The target was a helix-turn-helix domain protein from Alphaproteobacteria.

Target sequence: MGTPARHRVLPPPTARLLSRPEAAAYAGVSPTTFDRMMGDGFMPGPKKVYGRVLWDVRALDAAIDCLPGDGMSTEGVDTVSNDWD

Starting minibinder sequence: SFREEKRRIIRYLRARFREVLELSEEARRSGDPREERLVREMVRVLRRIIEALARFEQLISEGASDEEKERQLEELKRLARELRRLIREFLQ

Structure prediction before any mutation:
């Protein structure tokens, strides 16, 4: 049973695999934006499970962690990357 | 600690992901087939990075052995270097 969404603090999702509209909502973007992000490599691709196309929440979390943020400084990032740069 | 290493590599990756975003926009504006192919390679590497990072986070959270976590961290670093190499190649 769907309830109209409001901005509120949500508990962690109980499902680890999400449909496309659910994955987009989890990331806080429209499904159209989610598709563009996938095409650009900023969101993971889906898994095919029993004929369904679903997204792993763990992969969504990893992708979200790597998104560029407001006020993100790139100064010093290359300089703190010693051995593996 | 591995959580500190994760924070550092995510910060590094955010900078690289921003660069890929900018280069993707440039390739689309130019329509240059070479640039478009390089961006496609970057996208493939980004997907591998996301999967590797998700596995690294899982290993940390489940308390996997130090050896397993180190191996996954090294795989992440290799992928990050590959992404940077592609970015540099685009900018030549």
């Amino acid at each position: 049973m769907g309830t109209p969404a409001r901005h509120r603090v949500l508990p962690p999702p109980t499902a680890r695999l999400l449909s496309r509209p659910e994955a987009a909502a989890y990331a806080g973007v429209s499904p159209t934006t989610f598709d563009r992000m996938m095409g650009d490599g900023f969101m993971p691709g889906p898994k095919k499970v029993y004929g369904r196309v679903l997204w792993d929440v763990r992969a969504l979390d990893a992708a979200i962690d790597c998104l560029p943020g407001d006020g993100m400084s790139t100064e010093g990032v290359d300089t703190v990357s010693n051995d593996w740069d | 600690s591995f959580r500190e290493e994760k924070r550092r590599i995510i910060r590094y990756l955010r900078a690289r992901f921003r660069e890929v975003l900018e280069l993707s926009e440039e390739a689309r504006r130019s329509g240059d087939p070479r640039e478009e192919r390089l961006v496609r390679e970057m996208v493939r590497v980004l997907r591998r990075i996301i999967e590797a990072l998700a596995r690294f986070e899982q290993l940390i959270s489940e308390g996997a052995s130090d050896e397993e976590k180190e191996r996954q961290l090294e795989e992440l670093k290799r992928l990050a270097r590959e992404l940077r190499r592609l970015i540099r190649e685009f900018l030549q």

No binding measurements enter this account; every structure and every effect is a prediction.

Against the running best, at first the starting design, R14Y likely lost on binding by a wide margin. Arg14, in the binder's first helix, had hydrogen-bonded to the backbone of target Asp65 and rested against Cys66. With tyrosine, the binder could not be placed reliably on the target. A rigid ring probably could not reproduce the reach of arginine's flexible chain and hydrogen-bond donors. The mutation was discarded.

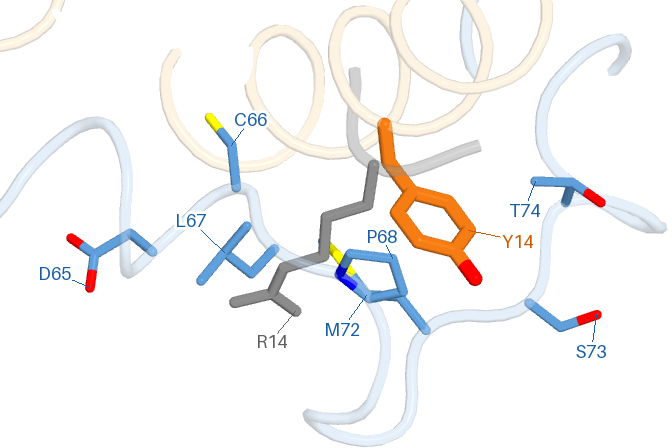
R14Y beside target Asp65, Cys66, Leu67 and Pro68, with the old side chain in gray, the new one in orange and the target's residues in blue. Here and below, any dashes link polar atoms that lie close in one sampled model; the text goes by what most predictions agree on, which may be fewer bonds.

Following R14I, the complex showed severely impaired predicted binding, and its arrangement was again uncertain. Isoleucine offered a nonpolar surface for target Cys66, but its short, branched side chain could donate no hydrogen bond to the Asp65 backbone. Hydrophobicity alone seemed insufficient here, and Arg14 stayed.

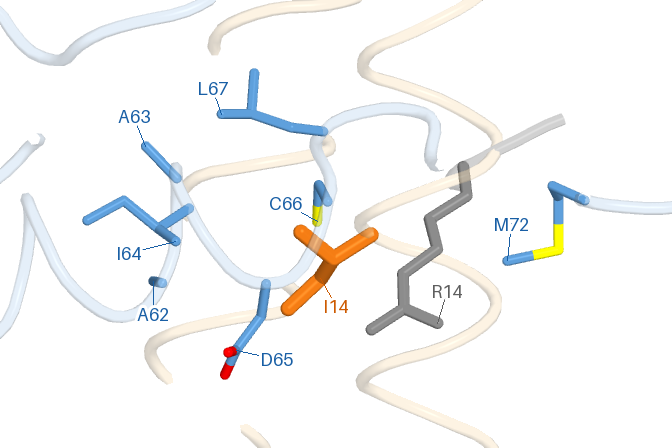
R14I, laid onto the earlier design's pose, near target Asp65, Cys66 and Leu67.

The binder with R11M was expected to bind about as avidly as the running best. Neither arginine nor methionine at this first-helix position touched the target consistently, which probably explained why removing the charge mattered little. Elsewhere, binder Ala80 lost contact with target Trp84 at no evident cost. The mutation was not kept.

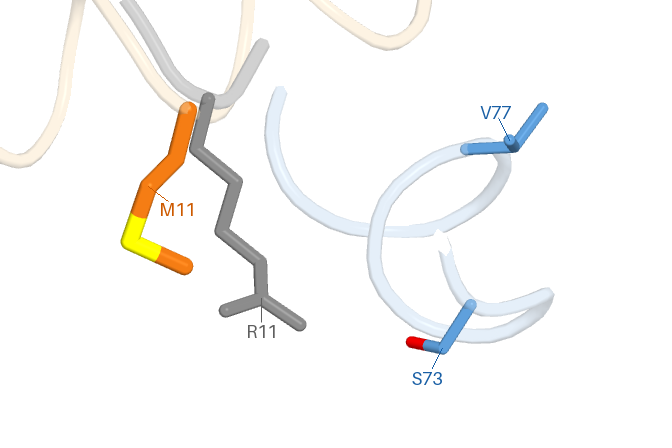
R11M with target Ser73 and Val77.

The predicted outcome of A15L for engagement of the target was essentially no change. Ala15, in the first helix, had made no lasting contact, whereas leucine reached Met72, Val77 and Val80 in the target's C-terminal tail. Binder Ile50 also picked up target Pro44. Although these pairings were chemically well matched, contact with a possibly mobile tail may have been worth little. Alanine was retained.

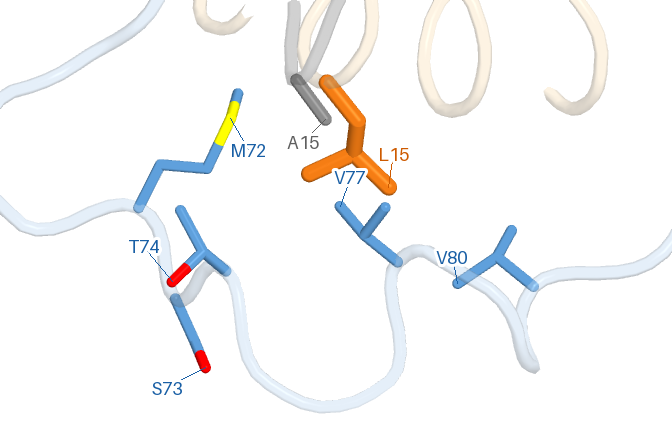
A15L with target Met72, Val77 and Val80.

For R16N, the model indicated impaired binding to the target. Neither the arginine nor the shorter, neutral asparagine held a steady contact from this first-helix site, but the salt bridge between binder Arg84 and target Asp85 disappeared. Less positive charge near the acidic tail may have contributed, as may asparagine's poor fit to helices, though the local contacts did not establish a cause. The mutation was dropped.

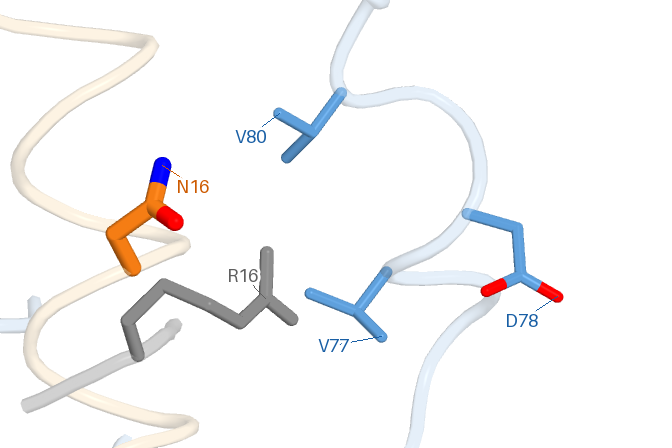
R16N with target Val77, Asp78 and Val80.

Against the running best, R14L likely lost heavily on binding, and no dependable complex emerged. Leucine suits a helix better than isoleucine does, yet it was equally unable to replace the hydrogen bond to the backbone of target Asp65. With tyrosine and both aliphatic residues faring so poorly, the simplest inference was that the site needed arginine's combination of length, charge and hydrogen bonding. Arg14 was kept.

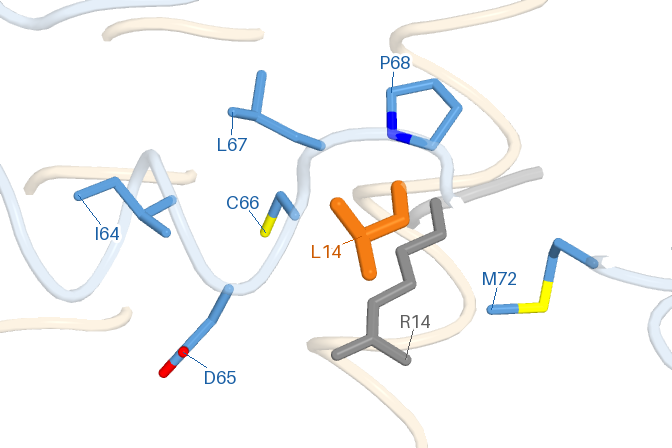
R14L, laid onto the earlier design's pose, near target Asp65, Cys66 and Leu67.

Following L46A, the complex showed impaired binding in the prediction. Leu46, in the binder's second helix, had covered Gly41 and Phe42 in a target loop, while alanine reached only Gly41. New contacts formed elsewhere, from binder Val43 to Gly41, from Ile50 to Pro44, and through a hydrogen bond from Gln58 to target Arg58. These apparently did not make up for uncovering part of the Phe42 ring, so leucine remained.

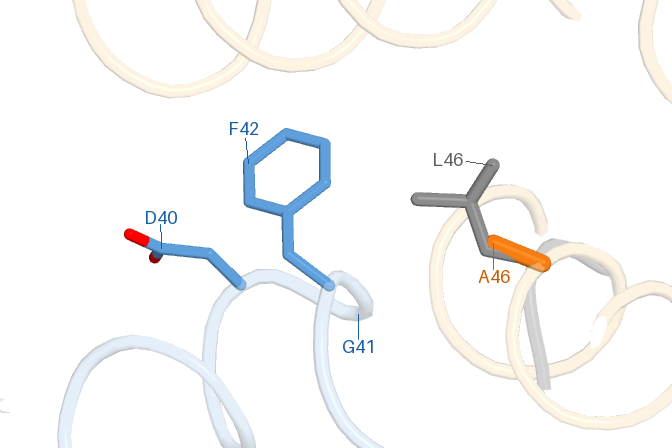
L46A with target Asp40, Gly41 and Phe42.

The binder with L13R was expected to bind far less avidly than the running best. Leu13, in the first helix, had lain against target Cys66, and the arginine variant had no well-defined position on the target. A long, charged side chain was probably costly to bury at this nonpolar contact, even though arginine suited the neighbouring position 14. The mutation was rejected.

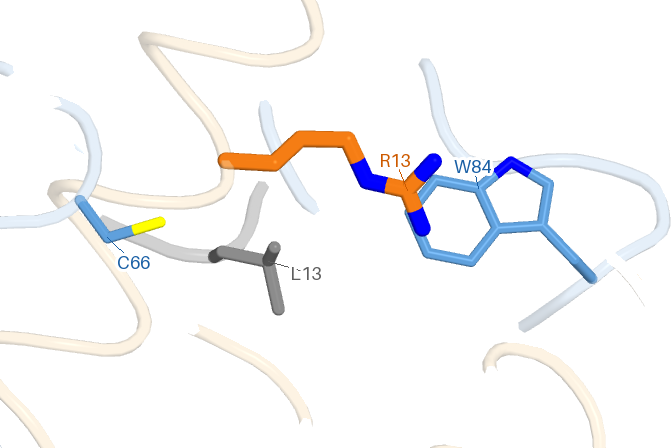
L13R, laid onto the earlier design's pose, with target Cys66 and Trp84.

For I9M, the computed outcome for engagement of the target was little or no change. Both side chains packed against target Trp84 from the first helix, so one hydrophobic residue seemed able to stand in for the other. Binder Ile50 gained target Pro44, Ala80 lost Trp84, and binder Glu57 no longer sat close to the similarly charged target Asp65. These shifts brought no net advantage, and Ile9 stayed.

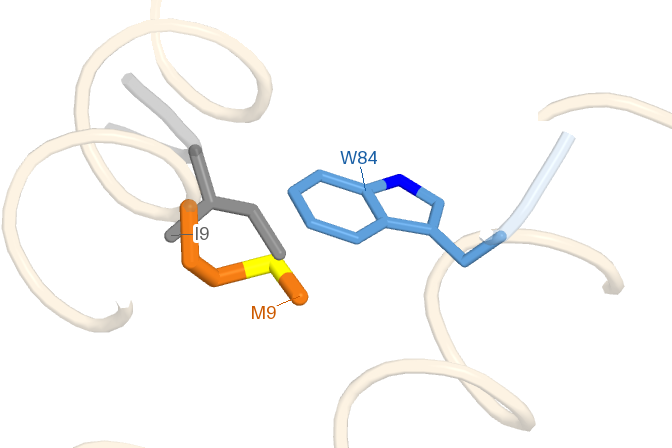
I9M with target Trp84.

Model output for R81G pointed to roughly unaltered binding. Arg81, in the binder's third helix, had hydrogen-bonded to the backbone of target Trp84. Glycine made no persistent contact, while binder Gln58 gained a hydrogen bond to target Arg58. Unlike the bond from Arg14, this bond to the tail appeared dispensable, or at least easily offset. The mutation was not carried forward.

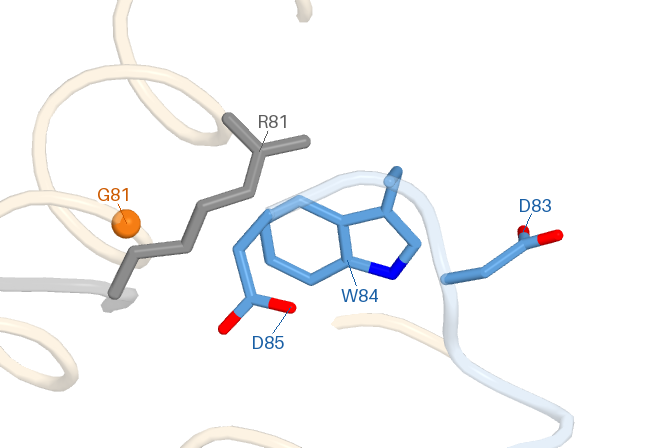
R81G with target Asp83, Trp84 and Asp85.

Against the running best, F17W+L46T likely lost a great deal of binding strength. In the first helix, Trp17 touched the same target residues as Phe17 had, namely Phe42, Cys66 and Pro68. In the second, Thr46 kept Gly41 but lost Phe42. Binder Ile50 also left Phe42, gaining Pro44 and Ala59, and binder Ala54 met target Arg58. Poorer coverage of Phe42 echoed L46A and was a plausible cause, but the larger tryptophan might also have disturbed the fit. The two effects could not be separated, and neither mutation was kept.

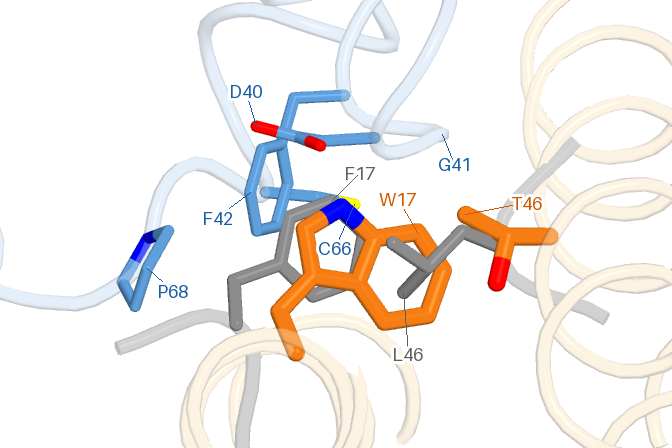
F17W+L46T with target Gly41, Phe42, Cys66 and Pro68.

Following A80W, the modelled complex showed greatly impaired binding and no trustworthy geometry. Ala80, in the third helix, had nestled against target Trp84. That contact had vanished harmlessly in earlier steps, so its loss was unlikely to be the explanation. More probably, the bulky indole crowded the target's tail or the binder's own helices. Alanine was retained.

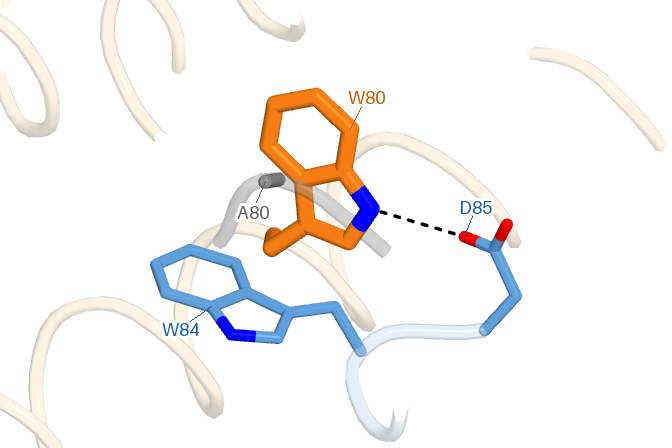
A80W with target Trp84 and Asp85.

The binder with L21A+L53R was predicted to bind much less avidly than the running best. Leu21, in the first helix, had contacted target Phe42, and Leu53, in the second, had contacted target Ala62. The double mutant could not be positioned with any certainty. One mutation removed nonpolar surface from beside an aromatic ring and the other put a charge on a small nonpolar patch, so either or both could have been responsible. Both were discarded.

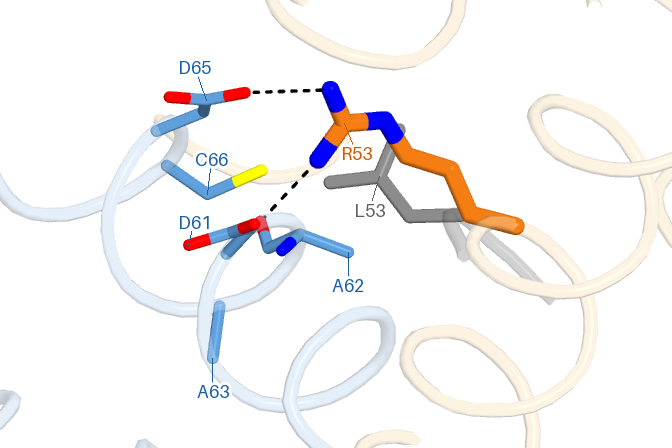
L53R, from L21A+L53R, with target Ala62, Ala63, Asp65 and Cys66.

The predicted outcome of S24I for engagement of the target was an improvement. Ser24, farther along the first helix, had made no stable contact, whereas isoleucine packed against target Asp40 and Phe42. Binder Arg47 also gained a hydrogen bond to the backbone of target Gly39. The larger, nonpolar side chain probably helped by extending the hydrophobic surface around Phe42, a ring already met by binder Phe17, Leu21, Leu46 and Ile50. This variant became the running best, and later steps included Ile24.

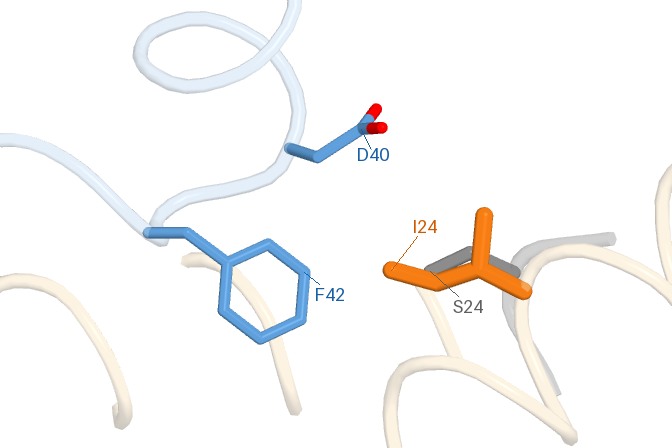
S24I with target Asp40 and Phe42.

For R8A+Y12R, the model indicated sharply impaired binding relative to the S24I design. In that design, first-helix residues Arg8 and Tyr12 had respectively formed a salt bridge with target Asp83 and packed against target Trp84. The mutations removed the charge from one site and the aromatic ring from the other, and no reliable binding mode remained. Lost tail contacts or a disturbed binder helix might have been the reason, but neither mutation was tested alone. The pair was dropped.

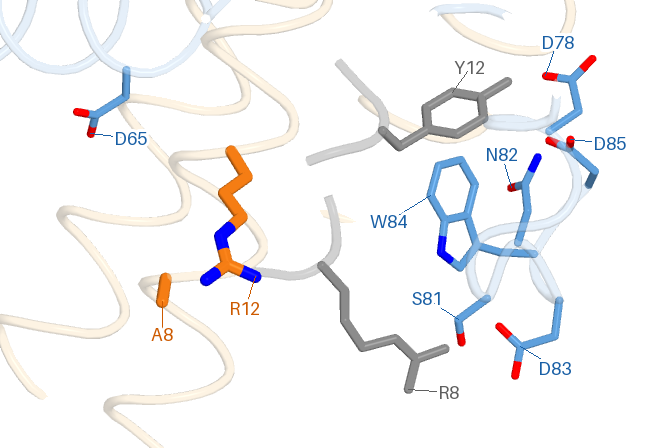
R8A+Y12R, laid onto the earlier design's pose, with target Asp83, Trp84 and Asp85.

Against the running best, L21F+L46Q likely won on binding. Phe21 kept the contact with target Phe42 that leucine had made, now pairing one aromatic ring with another. Gln46 still lay against Phe42 and also hydrogen-bonded to the backbone of target Gly41. Unlike alanine or threonine, glutamine was apparently long enough to reach the ring while offering its amide to the loop. A salt bridge from binder Arg16 to target Asp78 was lost, as was the contact between binder Ala80 and target Trp84. The gain could not be assigned to either mutation alone, and both were carried forward.

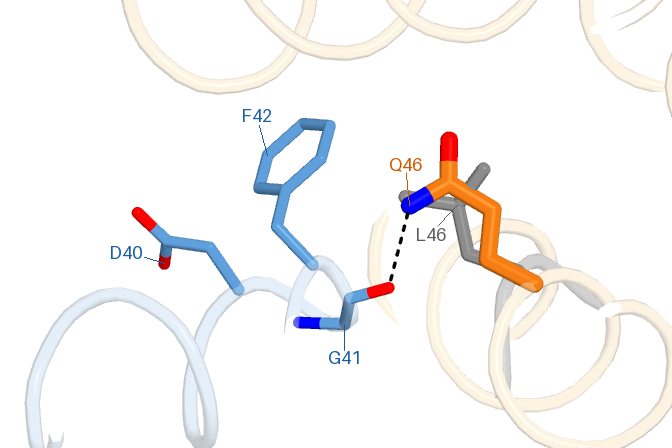
L46Q, from L21F+L46Q, with target Asp40, Gly41 and Phe42.

The best design overall was therefore L21F+S24I+L46Q, which had a confidently modelled interface and was predicted to bind far better than the starting design.

Final sequence: SFREEKRRIIRYLRARFREVFELIEEARRSGDPREERLVREMVRVQRRIIEALARFEQLISEGASDEEKERQLEELKRLARELRRLIREFLQ

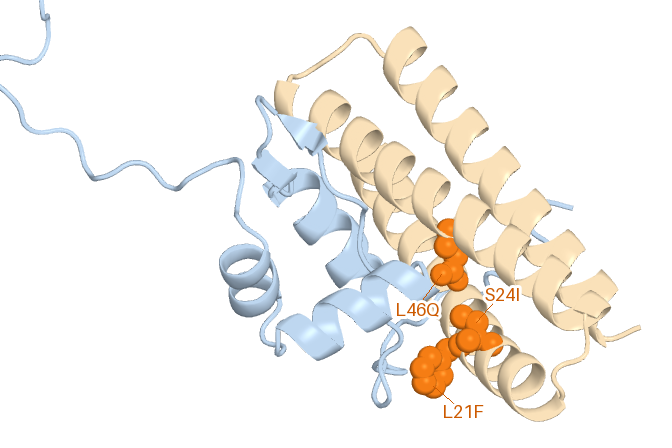
The whole final complex, with the target in pale blue, the binder in pale orange and the side chains that differ from the start as orange spheres.

Taken together, the predictions favored a binder that enclosed target Phe42. Phenylalanines at binder positions 17 and 21 and isoleucines at 24 and 50 supplied the nonpolar surface. Position 46 appeared to need enough length to reach the ring, as leucine and glutamine had, with glutamine also bonding to the Gly41 backbone. At the edge of this patch in the final design, binder Arg28 formed a salt bridge with target Asp40 and Arg47 bonded to the Met38 backbone, although neither position was varied.

On the target helix bearing Ala62, Asp65 and Cys66, the predictions favored nonpolar leucine at binder position 13, arginine at 14 and, less certainly, leucine at 53. They argued against aromatic or aliphatic replacements for Arg14, charge at position 13, short side chains at 46 and bulk at 80. Added contact with the target's tail brought no predicted benefit, and the final design held no steady contact there, though some mutations near it were costly. The modelled gains came from fitting side chains around Phe42 while preserving the hydrogen bond to the Asp65 backbone.